# Side-chain replacements in a minibinder for a Rickettsieae histidine phosphatase family protein

Target sequence: MSLTKKFIFVRHGSTDWNMDLLHLGFKDYQLNLTGIKEARNAAITISEYLKKIHAKKATLISSNLNRAKETAQIISDYNKLPIFYNSNLNERYFGEHNNKLITPEEETSFDRRVATTILDILLKKHDNLIIVSHLEVFKSIQKTLINNYLLEYIQKGQVMVFTYNNSSQWSLGSIVSIMGLLPDEDFLNQF

Starting binder, 65 residues: SQAALELAAFFIDRGNFELLSAFVPFAIRLEYGADPRPELADVQRALESGSPEEREAFERWMRRQ

Structure prediction before any mutation:
């Protein structure tokens, strides 16, 4: 009667910070070239992991912000996986937006939507769950599951695994591709 | 499962992440039909340091399971 629960968390790939678009109220930046390469590396990392655990099926659930959608799409295309979108996985909104009076997302409200969303997702029986989202969401998930911050920063495109074991503890580990140990841009460009 | 989400939201609104982090795995075990008794002990310990309102809310939720 062992119940082990795992899910993968991916931070979206890099985008270009664009002062002109920010002043026009556009916060939904697309991946830049580096971000596409980061997403391709995440896709390969996930492919190797799924093979290692003998998984034939996995499901992506992504923030619906463009940078997360594009990261999830690259992972999906490489691994032939379905994607579902959930705006409650969107990054915390801080209200810095072209001089409009927009209320920043209060920390409790942000933690509430992340916690209820992650619990709802985990209560469903997904085959090998993969979440594509953002740094503040990653931190809030740790607060929800662990009541602590084991890791306050992950790189864009980094692939993390949350694992619940029979000792009633969550653990957190990074997955690294064998190809990630070989800096070969020609390989990454094969996508 | 909607009732579990509402209870989690209640704990968050009160800032009780100790109770929330114990409750989440308990709720998951119940949903999957596994024996939740180990996680119940963790929840009970967190309830001892929580408020009467949190205890009542958890007990009300439990009666519906």
């Amino acid at each position: 009667m062992s119940l082990t629960k795992k899910f993968i968390f991916v931070r979206h790939g890099s985008t270009d910070w664009n002062m002109d678009l920010l002043h026009l109220g556009f916060k939904d930046y697309q991946l830049n070239l580096t971000g596409i390469k980061e997403a391709r590396n995440a896709a390969i990392t996930i492919s190797e992991y799924l093979k290692k655990i003998h998984a034939k099926k996995a499901t992506l659930i992504s923030s619906n912000l463009n940078r997360a959608k594009e990261t999830a799409q690259i992972i999906s295309d490489y691994n032939k996986l379905p994607i579902f979108y959930n705006s409650n996985l969107n990054e915390r909104y801080f209200g810095e937006h072209n001089n409009k009076l927009i209320t920043p997302e209060e920390e409790t409200s942000f933690d509430r939507r992340v916690a209820t969303t992650i619990l709802d997702i985990l209560l469903k029986k997904h085959d090998n769950l993969i979440i594509v989202s953002h740094l503040e969401v990653f931190k809030s998930i740790q607060k929800t599951l662990i009541n602590n911050y084991l890791l306050e920063y992950i790189q864009k495109g980094q692939v993390m695994v949350f694992t619940y074991n029979n000792s009633s503890q969550w653990s957190l580990g990074s997955i690294v591709s064998i190809m990630g140990l070989l800096p070969d841009e020609d390989f990454l460009n094969q996508f | 499962s909607q009732a579990a989400l509402e209870l989690a939201a209640f704990f968050i609104d009160r800032g009780n992440f100790e109770l929330l982090s114990a409750f989440v795995p308990f709720a998951i075990r119940l949903e999957y039909g596994a024996d939740p008794r180990p996680e119940l002990a963790d929840v009970q310990r967190a309830l001892e340091s929580g408020s009467p309102e949190e205890r009542e809310a958890f007990e009300r939720w439990m009666r519906r399971q």

The binder lays its first two helices across a largely helical face of the target. Helix 1 runs past target Asp111, Arg112, Thr116 and Asp120. Helix 2 extends from target Lys143 and Thr144, over Leu119, Leu122 and Leu123, to Leu3, Lys5 and Lys125, while helix 3 reaches Tyr164. Residues numbered above 100 always belong to the target, and lower numbers are the binder's unless marked otherwise.

Every structure and binding outcome described here is computed, not measured. Each mutant is compared with the parent sequence, meaning the best design up to that point.

## Phe17Ile and Phe23Lys

With Phe17Ile and Phe23Lys, predicted binding is much weaker. In the parent, these helix 2 rings pack against Asp111 and Lys143 and graze Leu119, respectively. The mutant has no reliable pose, so its contacts are unknown, but a charged lysine may sit poorly beside a nonpolar leucine. The parent stays.

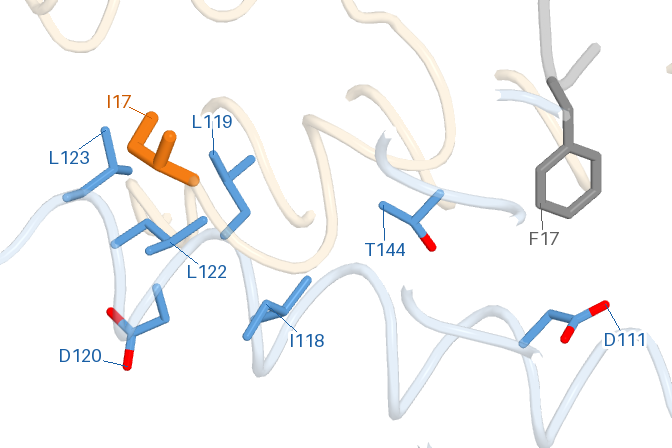
Phe17Ile, overlaid on the parent pose near Asp111 and Thr144, with the old side chain gray, the new one orange and target residues blue. Here and below, any dashes link polar atoms that lie close in one sampled model; the description keeps to bonds found in a majority of the models.

## Leu5Tyr and Phe17Arg

Leu5Tyr with Phe17Arg is predicted to be strongly deleterious, and no convincing complex emerges. Leu5, on helix 1, normally rests against Thr116, Leu119 and Asp120, where tyrosine may be too bulky. Arginine at 17 would also bring positive charge toward Lys143. Neither replacement is kept.

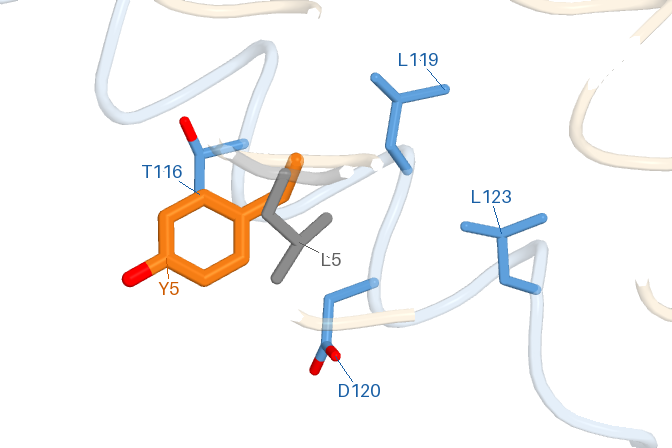
Leu5Tyr beside target Thr116, Leu119, Asp120 and Leu123.

## Asp13Leu, Tyr32Trp and Glu39Lys

Combining Asp13Leu, Tyr32Trp and Glu39Lys makes predicted binding far weaker and leaves the pose uncertain. Three polar groups disappear together: the Asp13 carboxylate paired with Arg112, the hydroxyl of Tyr32, which hydrogen-bonds near target Lys5, and the Glu39 carboxylate bonded to Tyr164. Their effects cannot be separated, and the parent stands.

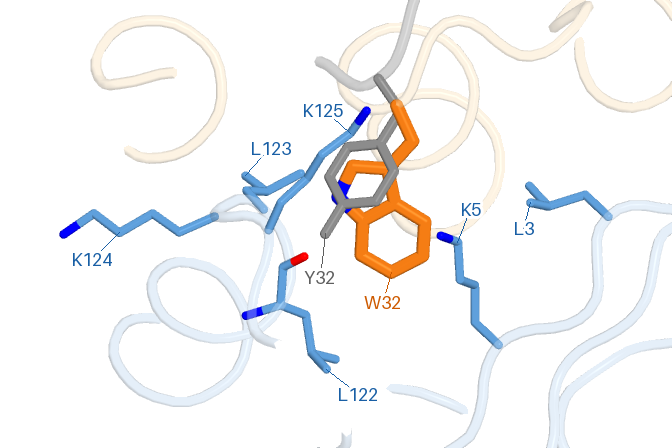
Tyr32Trp near target Lys5 and Leu122 through Lys125.

## Ser1Ile, Ile12Gln and Phe17Gln

Ser1Ile, Ile12Gln and Phe17Gln are together predicted to be highly deleterious. The parent's Ser1 only brushes Leu123, but Ile12 packs on Asp111, Arg112 and Ala115, with Phe17 nearby. Two flexible, polar glutamines may cover this surface poorly, although no dependable pose is available to check. All three are dropped.

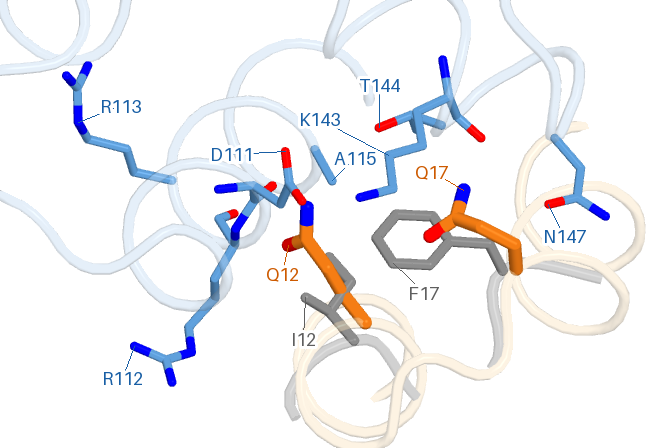
Ile12Gln and Phe17Gln, overlaid on the parent pose near Asp111, Arg112 and Lys143.

## Pro25Ile and Glu39Arg

For Pro25Ile plus Glu39Arg, predicted binding falls sharply, without a trustworthy pose. Both original residues meet Tyr164, proline by packing and glutamate by a hydrogen bond. Like the earlier lysine, arginine reverses the charge at 39, which may not suit this edge of the site. The parent is retained.

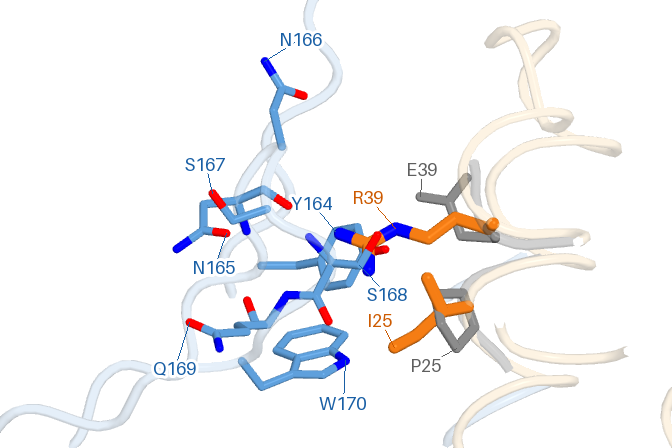
Glu39Arg and Pro25Ile, overlaid on the parent pose near Tyr164 and Trp170.

## Ala9Gly, Tyr32Ser and Glu39Asp

The set Ala9Gly, Tyr32Ser and Glu39Asp is predicted to be neutral. Glycine loosens the contact with Arg112, and serine gives up the tyrosine's hydrogen bonds, barely reaching target Leu3. Aspartate preserves the bond to Tyr164, while Ile28 gains packing on target Lys5. The Tyr32 network thus seems dispensable in this setting, but the parent stays.

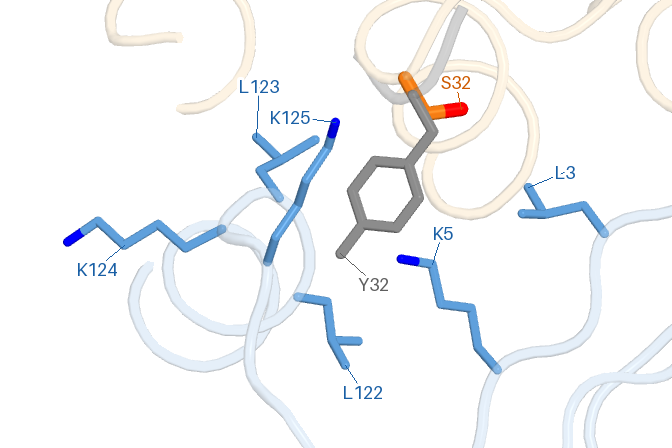
Tyr32Ser near target Leu3, Lys5 and Leu122.

## Ile28Leu and Glu39Leu

Ile28Leu and Glu39Leu give stronger predicted binding. Leucine branches farther from the backbone than isoleucine, and at 28 it reaches Leu123 as well as Leu122, plausibly fitting this nonpolar patch better. Leu39 exchanges the Tyr164 hydrogen bond for packing on Ser168, and Arg29 now bonds to Tyr164. Both replacements enter the parent sequence.

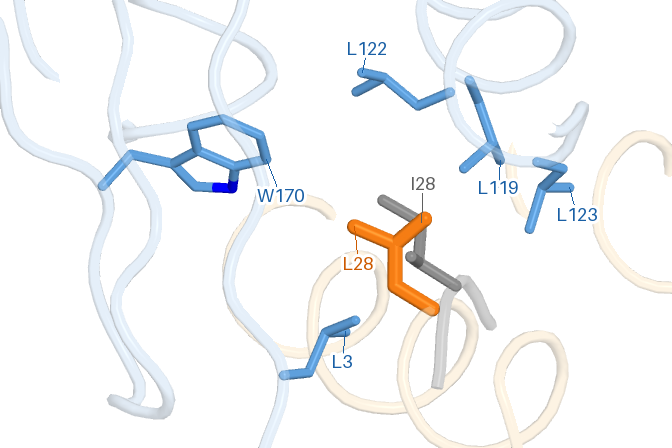
Ile28Leu among target Leu3, Leu119, Leu122 and Leu123.

## Leu5Ile, Phe17Thr and Glu18Arg

Leu5Ile, Phe17Thr and Glu18Arg are jointly predicted to be strongly beneficial. In the current parent, Leu5 packs on Leu119 and Asp120; isoleucine adds Thr116 and Leu123. Threonine gives up the ring's contacts with Asp111 and Thr144, keeps Lys143 and hydrogen-bonds to Asn147. Arg18 also bonds to Asn147, through its backbone, where glutamate hardly made contact.

A short polar residue may suit this loop, though the gain cannot be assigned to one replacement. All three are carried forward.

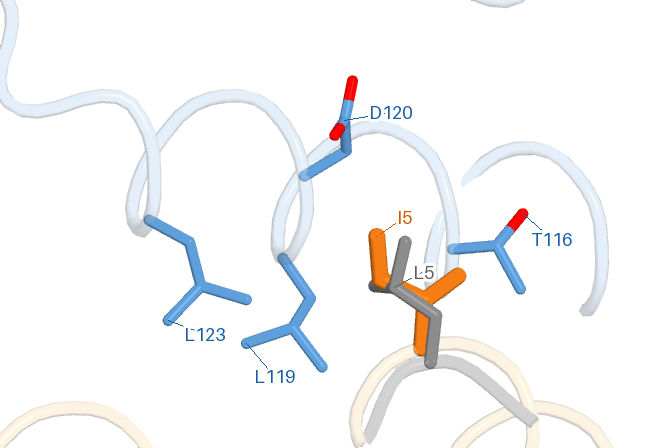
Leu5Ile against target Thr116, Leu119, Asp120 and Leu123.

## Ile12Val and Arg29Ala

After Ile12Val and Arg29Ala, predicted binding is stronger. Valine keeps Asp111 and Arg112 but loses Ala115, and alanine abandons the arginine's hydrogen bonds to Tyr164 and Asn166. Meanwhile, Ala9 gains packing on Arg112, Leu28 meets target Leu3, and Glu31 forms a salt bridge with Lys125. Smaller side chains may let their neighbors settle more closely. This mutant becomes the parent.

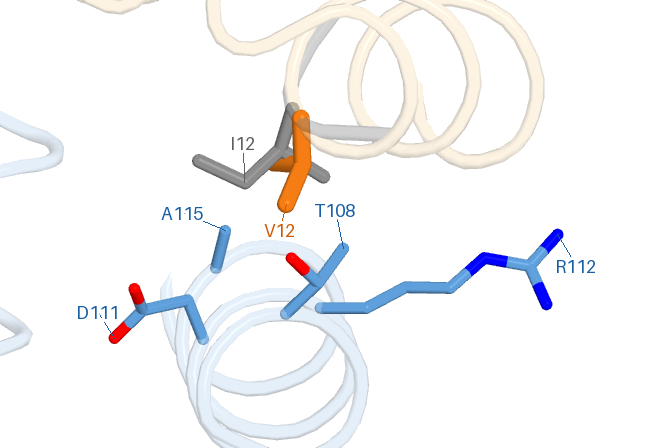
Ile12Val near target Asp111, Arg112 and Ala115.

## Ala9Val and Tyr32Arg

Ala9Val with Tyr32Arg is predicted to be markedly deleterious. Valine packs on Arg112 as alanine does. Arginine, however, replaces the hydrogen bond to target Lys5 with a close approach of like charges, and Glu31 loses its hold on Lys125. Repulsion in this lysine-rich corner is a likely contributor, and the pair is discarded.

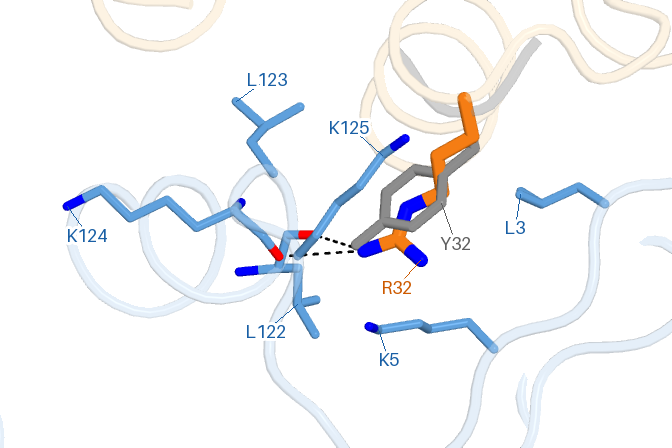
Tyr32Arg beside target Lys5 and Lys125.

## Ala29Arg and Tyr32Trp

Ala29Arg and Tyr32Trp weaken predicted binding considerably. Arginine recovers its bonds to Tyr164 and Asn166. Tryptophan packs on target Leu3, Lys5 and Lys125 but loses the hydrogen bonds to the latter two. Leu28 and Ala34 leave target Leu3, and the Glu31 salt bridge breaks, suggesting that added bulk displaces useful contacts. The parent is unchanged.

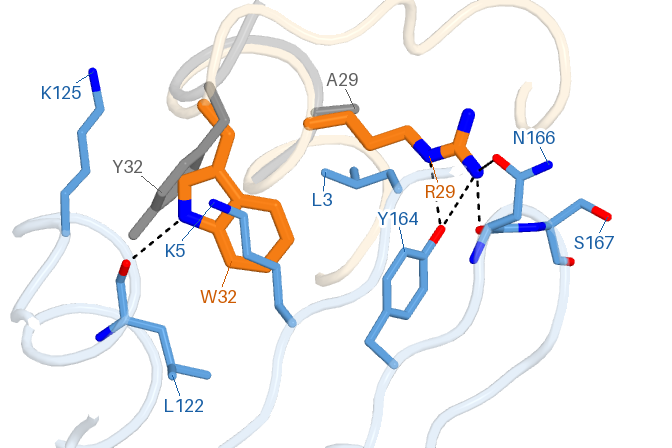
Tyr32Trp and Ala29Arg near target Leu3, Lys5, Tyr164 and Asn166.

## Val24Leu, Asp35Leu and Leu39Val

Predicted binding of the Val24Leu, Asp35Leu and Leu39Val mutant is much weaker. Position 24 keeps Leu119 but loses Leu145, and loop residue 35 loses its backbone hydrogen bond to target Met1. Position 39 moves from target Leu3 to Tyr164. Leu28 and Ala34 also leave that leucine, so a rearrangement around the target's N-terminus may matter. None is adopted.

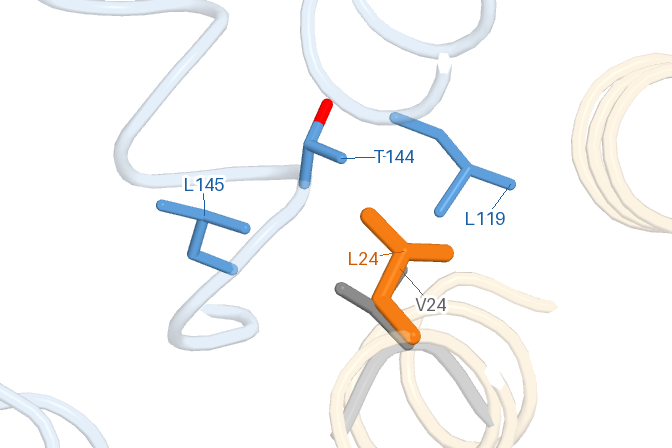
Val24Leu near target Leu119, Thr144 and Leu145.

## Ala9Gln, Ser21Ile and Ala34Leu

Ala9Gln, Ser21Ile and Ala34Leu are predicted to be deleterious in combination, and the pose shifts. Gln9 loses Arg112 and finds no steady partner. Ile21 meets Lys143 instead of Leu145, Ile146 and Asn147, while Leu34 extends from target Leu3 to Tyr164 and Asn166. Ile5 slips off Thr116 and Leu119, perhaps because larger residues push the binder aside. The parent stays.

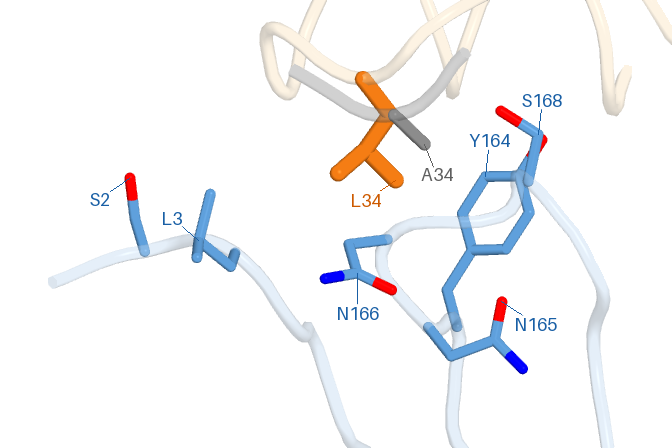
Ala34Leu near target Leu3, Tyr164 and Asn166, with the old binder overlaid on the new pose.

## Ala9Asn and Thr17Gln

Pairing Ala9Asn with Thr17Gln leaves predicted binding far weaker. Asparagine keeps Arg112 and adds a hydrogen bond to Thr116. Glutamine still touches Lys143 and Asn147 but loses the threonine's hydrogen bond, and Ser21 leaves Leu145. The longer side chain may hold helix 2 away from this loop. Both are rejected.

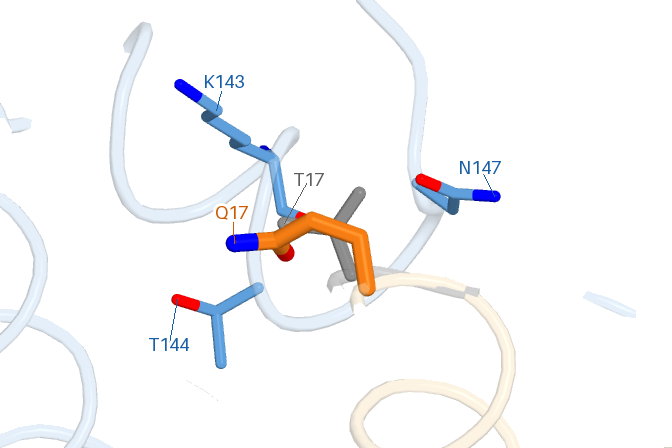
Thr17Gln beside target Lys143, Thr144 and Asn147.

## Ser21Thr, Pro25Glu and Glu31Lys

Ser21Thr, Pro25Glu and Glu31Lys are predicted to be strongly deleterious as a set. Thr21 adds hydrogen bonds to the backbone of Lys143, Thr144 and Asn147, and Glu25 still packs on Tyr164. Lys31 keeps Leu123 but loses all contact with Lys125, including the salt bridge. That charge reversal may outweigh the new bonds, and the parent remains.

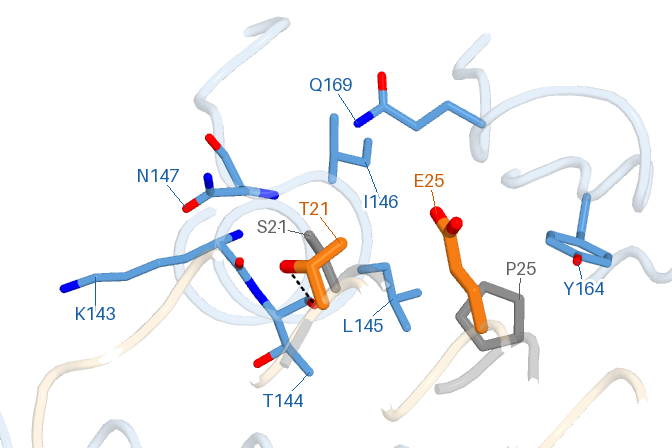
Ser21Thr and Pro25Glu near target Lys143 through Asn147 and Tyr164.

## Val24Phe, Tyr32His and Asp35Glu

With Val24Phe, Tyr32His and Asp35Glu, predicted binding is essentially unchanged. Phenylalanine keeps Leu119 and Leu145 and adds Ala115, Ile118 and Thr144, showing that there is room here. Histidine loses target Lys5 but still bonds to the Leu122 backbone, and Glu35 preserves the backbone bond to target Met1. Gains and losses may cancel, and the parent is kept.

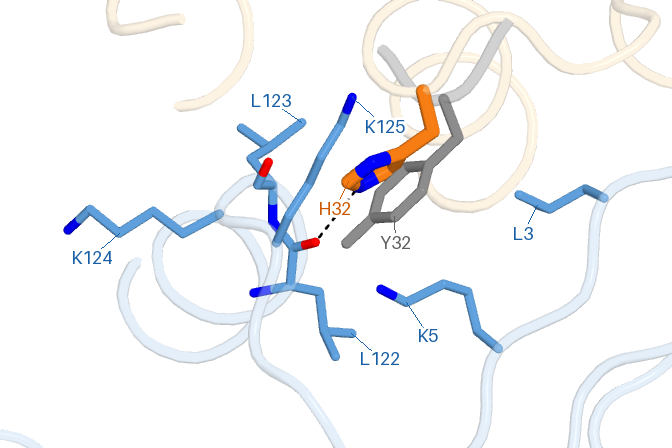
Tyr32His near target Lys5, Leu122, Leu123 and Lys125.

## Ala4Asn, Asp13Ile and Leu28Tyr

Ala4Asn, Asp13Ile and Leu28Tyr greatly weaken predicted binding, and the complex is poorly defined. Ala4 only skims Leu119 and Leu123, making the other two more obvious suspects. Isoleucine cannot form the salt bridge with Arg112, and tyrosine may overfill the space among target Leu3, Leu122 and Leu123. All are set aside.

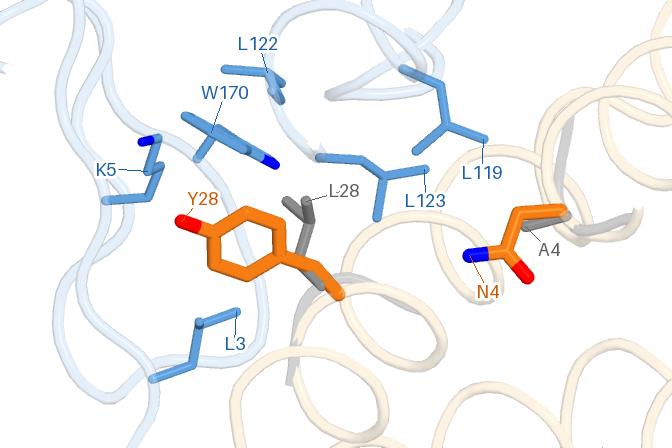
Leu28Tyr and Ala4Asn, overlaid on the parent pose near target Leu3, Leu119, Leu122 and Leu123.

## Leu20Asn, Phe23Tyr and Ala29Gln

The combination of Leu20Asn, Phe23Tyr and Ala29Gln is predicted to be highly deleterious. Asparagine barely reaches Thr144, where leucine packs, and Tyr23 loses the slight contact with Leu119. Gln29 merely grazes target Leu3, Tyr164 and Asn166. Ser21 and Val24 both leave Leu145, suggesting that added polarity loosens the middle of helix 2. The parent stands.

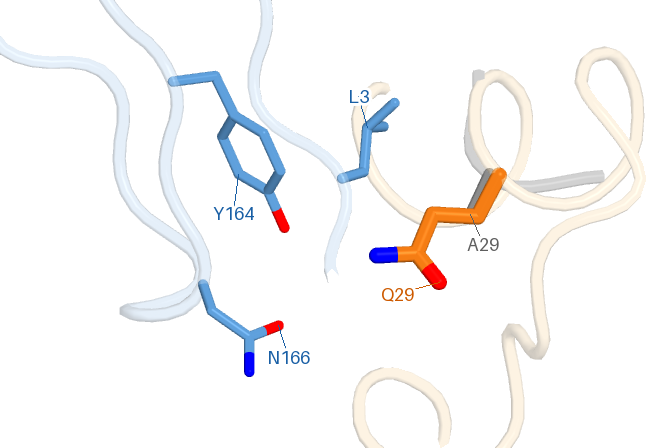
Ala29Gln near target Leu3, Tyr164 and Asn166.

## The resulting design

The best design carries Leu5Ile, Ile12Val, Phe17Thr, Glu18Arg, Ile28Leu, Arg29Ala and Glu39Leu. Its predicted binding is much stronger than that of the starting binder, and its interface is modelled with confidence.

Final sequence: SQAAIELAAFFVDRGNTRLLSAFVPFALALEYGADPRPLLADVQRALESGSPEEREAFERWMRRQ

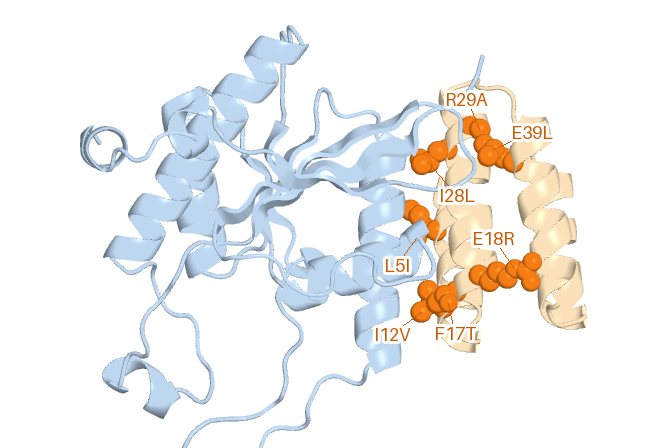
The final complex, with the target pale blue, the binder pale orange and side chains that differ from the start as orange spheres.

## What this target wants from a binder

Because the replacements come in groups, preferences at single positions are inferences. The predictions favor a nonpolar center: Ile5 on Leu119, Leu20 on Thr144, Val24 between Leu119 and Leu145, and Leu28 among target Leu3, Leu122 and Leu123. Val12, Pro25 and Leu39 extend this packing. Position 24 can accommodate phenylalanine, although the mutant with leucine there fares poorly.

Around that center, they favor acids facing the target's basic residues, Asp13 for Arg112 and Glu31 for Lys125. The Asn147 loop suits short polar side chains, Thr17 and Ser21, alongside a backbone bond from residue 18. Small residues are favored at 9, 29 and 34. Tyr32 links target Lys5 to the backbone around Leu122, though mutants with serine or histidine there hold level.

The predictions argue against positive charge at 31, 32 or 39, nonpolar replacements for Asp13, a polar residue at 20, tyrosine at 5 or 28, and tryptophan at 32. Extra hydrogen bonds appear to be worth little when they come at the expense of the surrounding packing and salt bridges.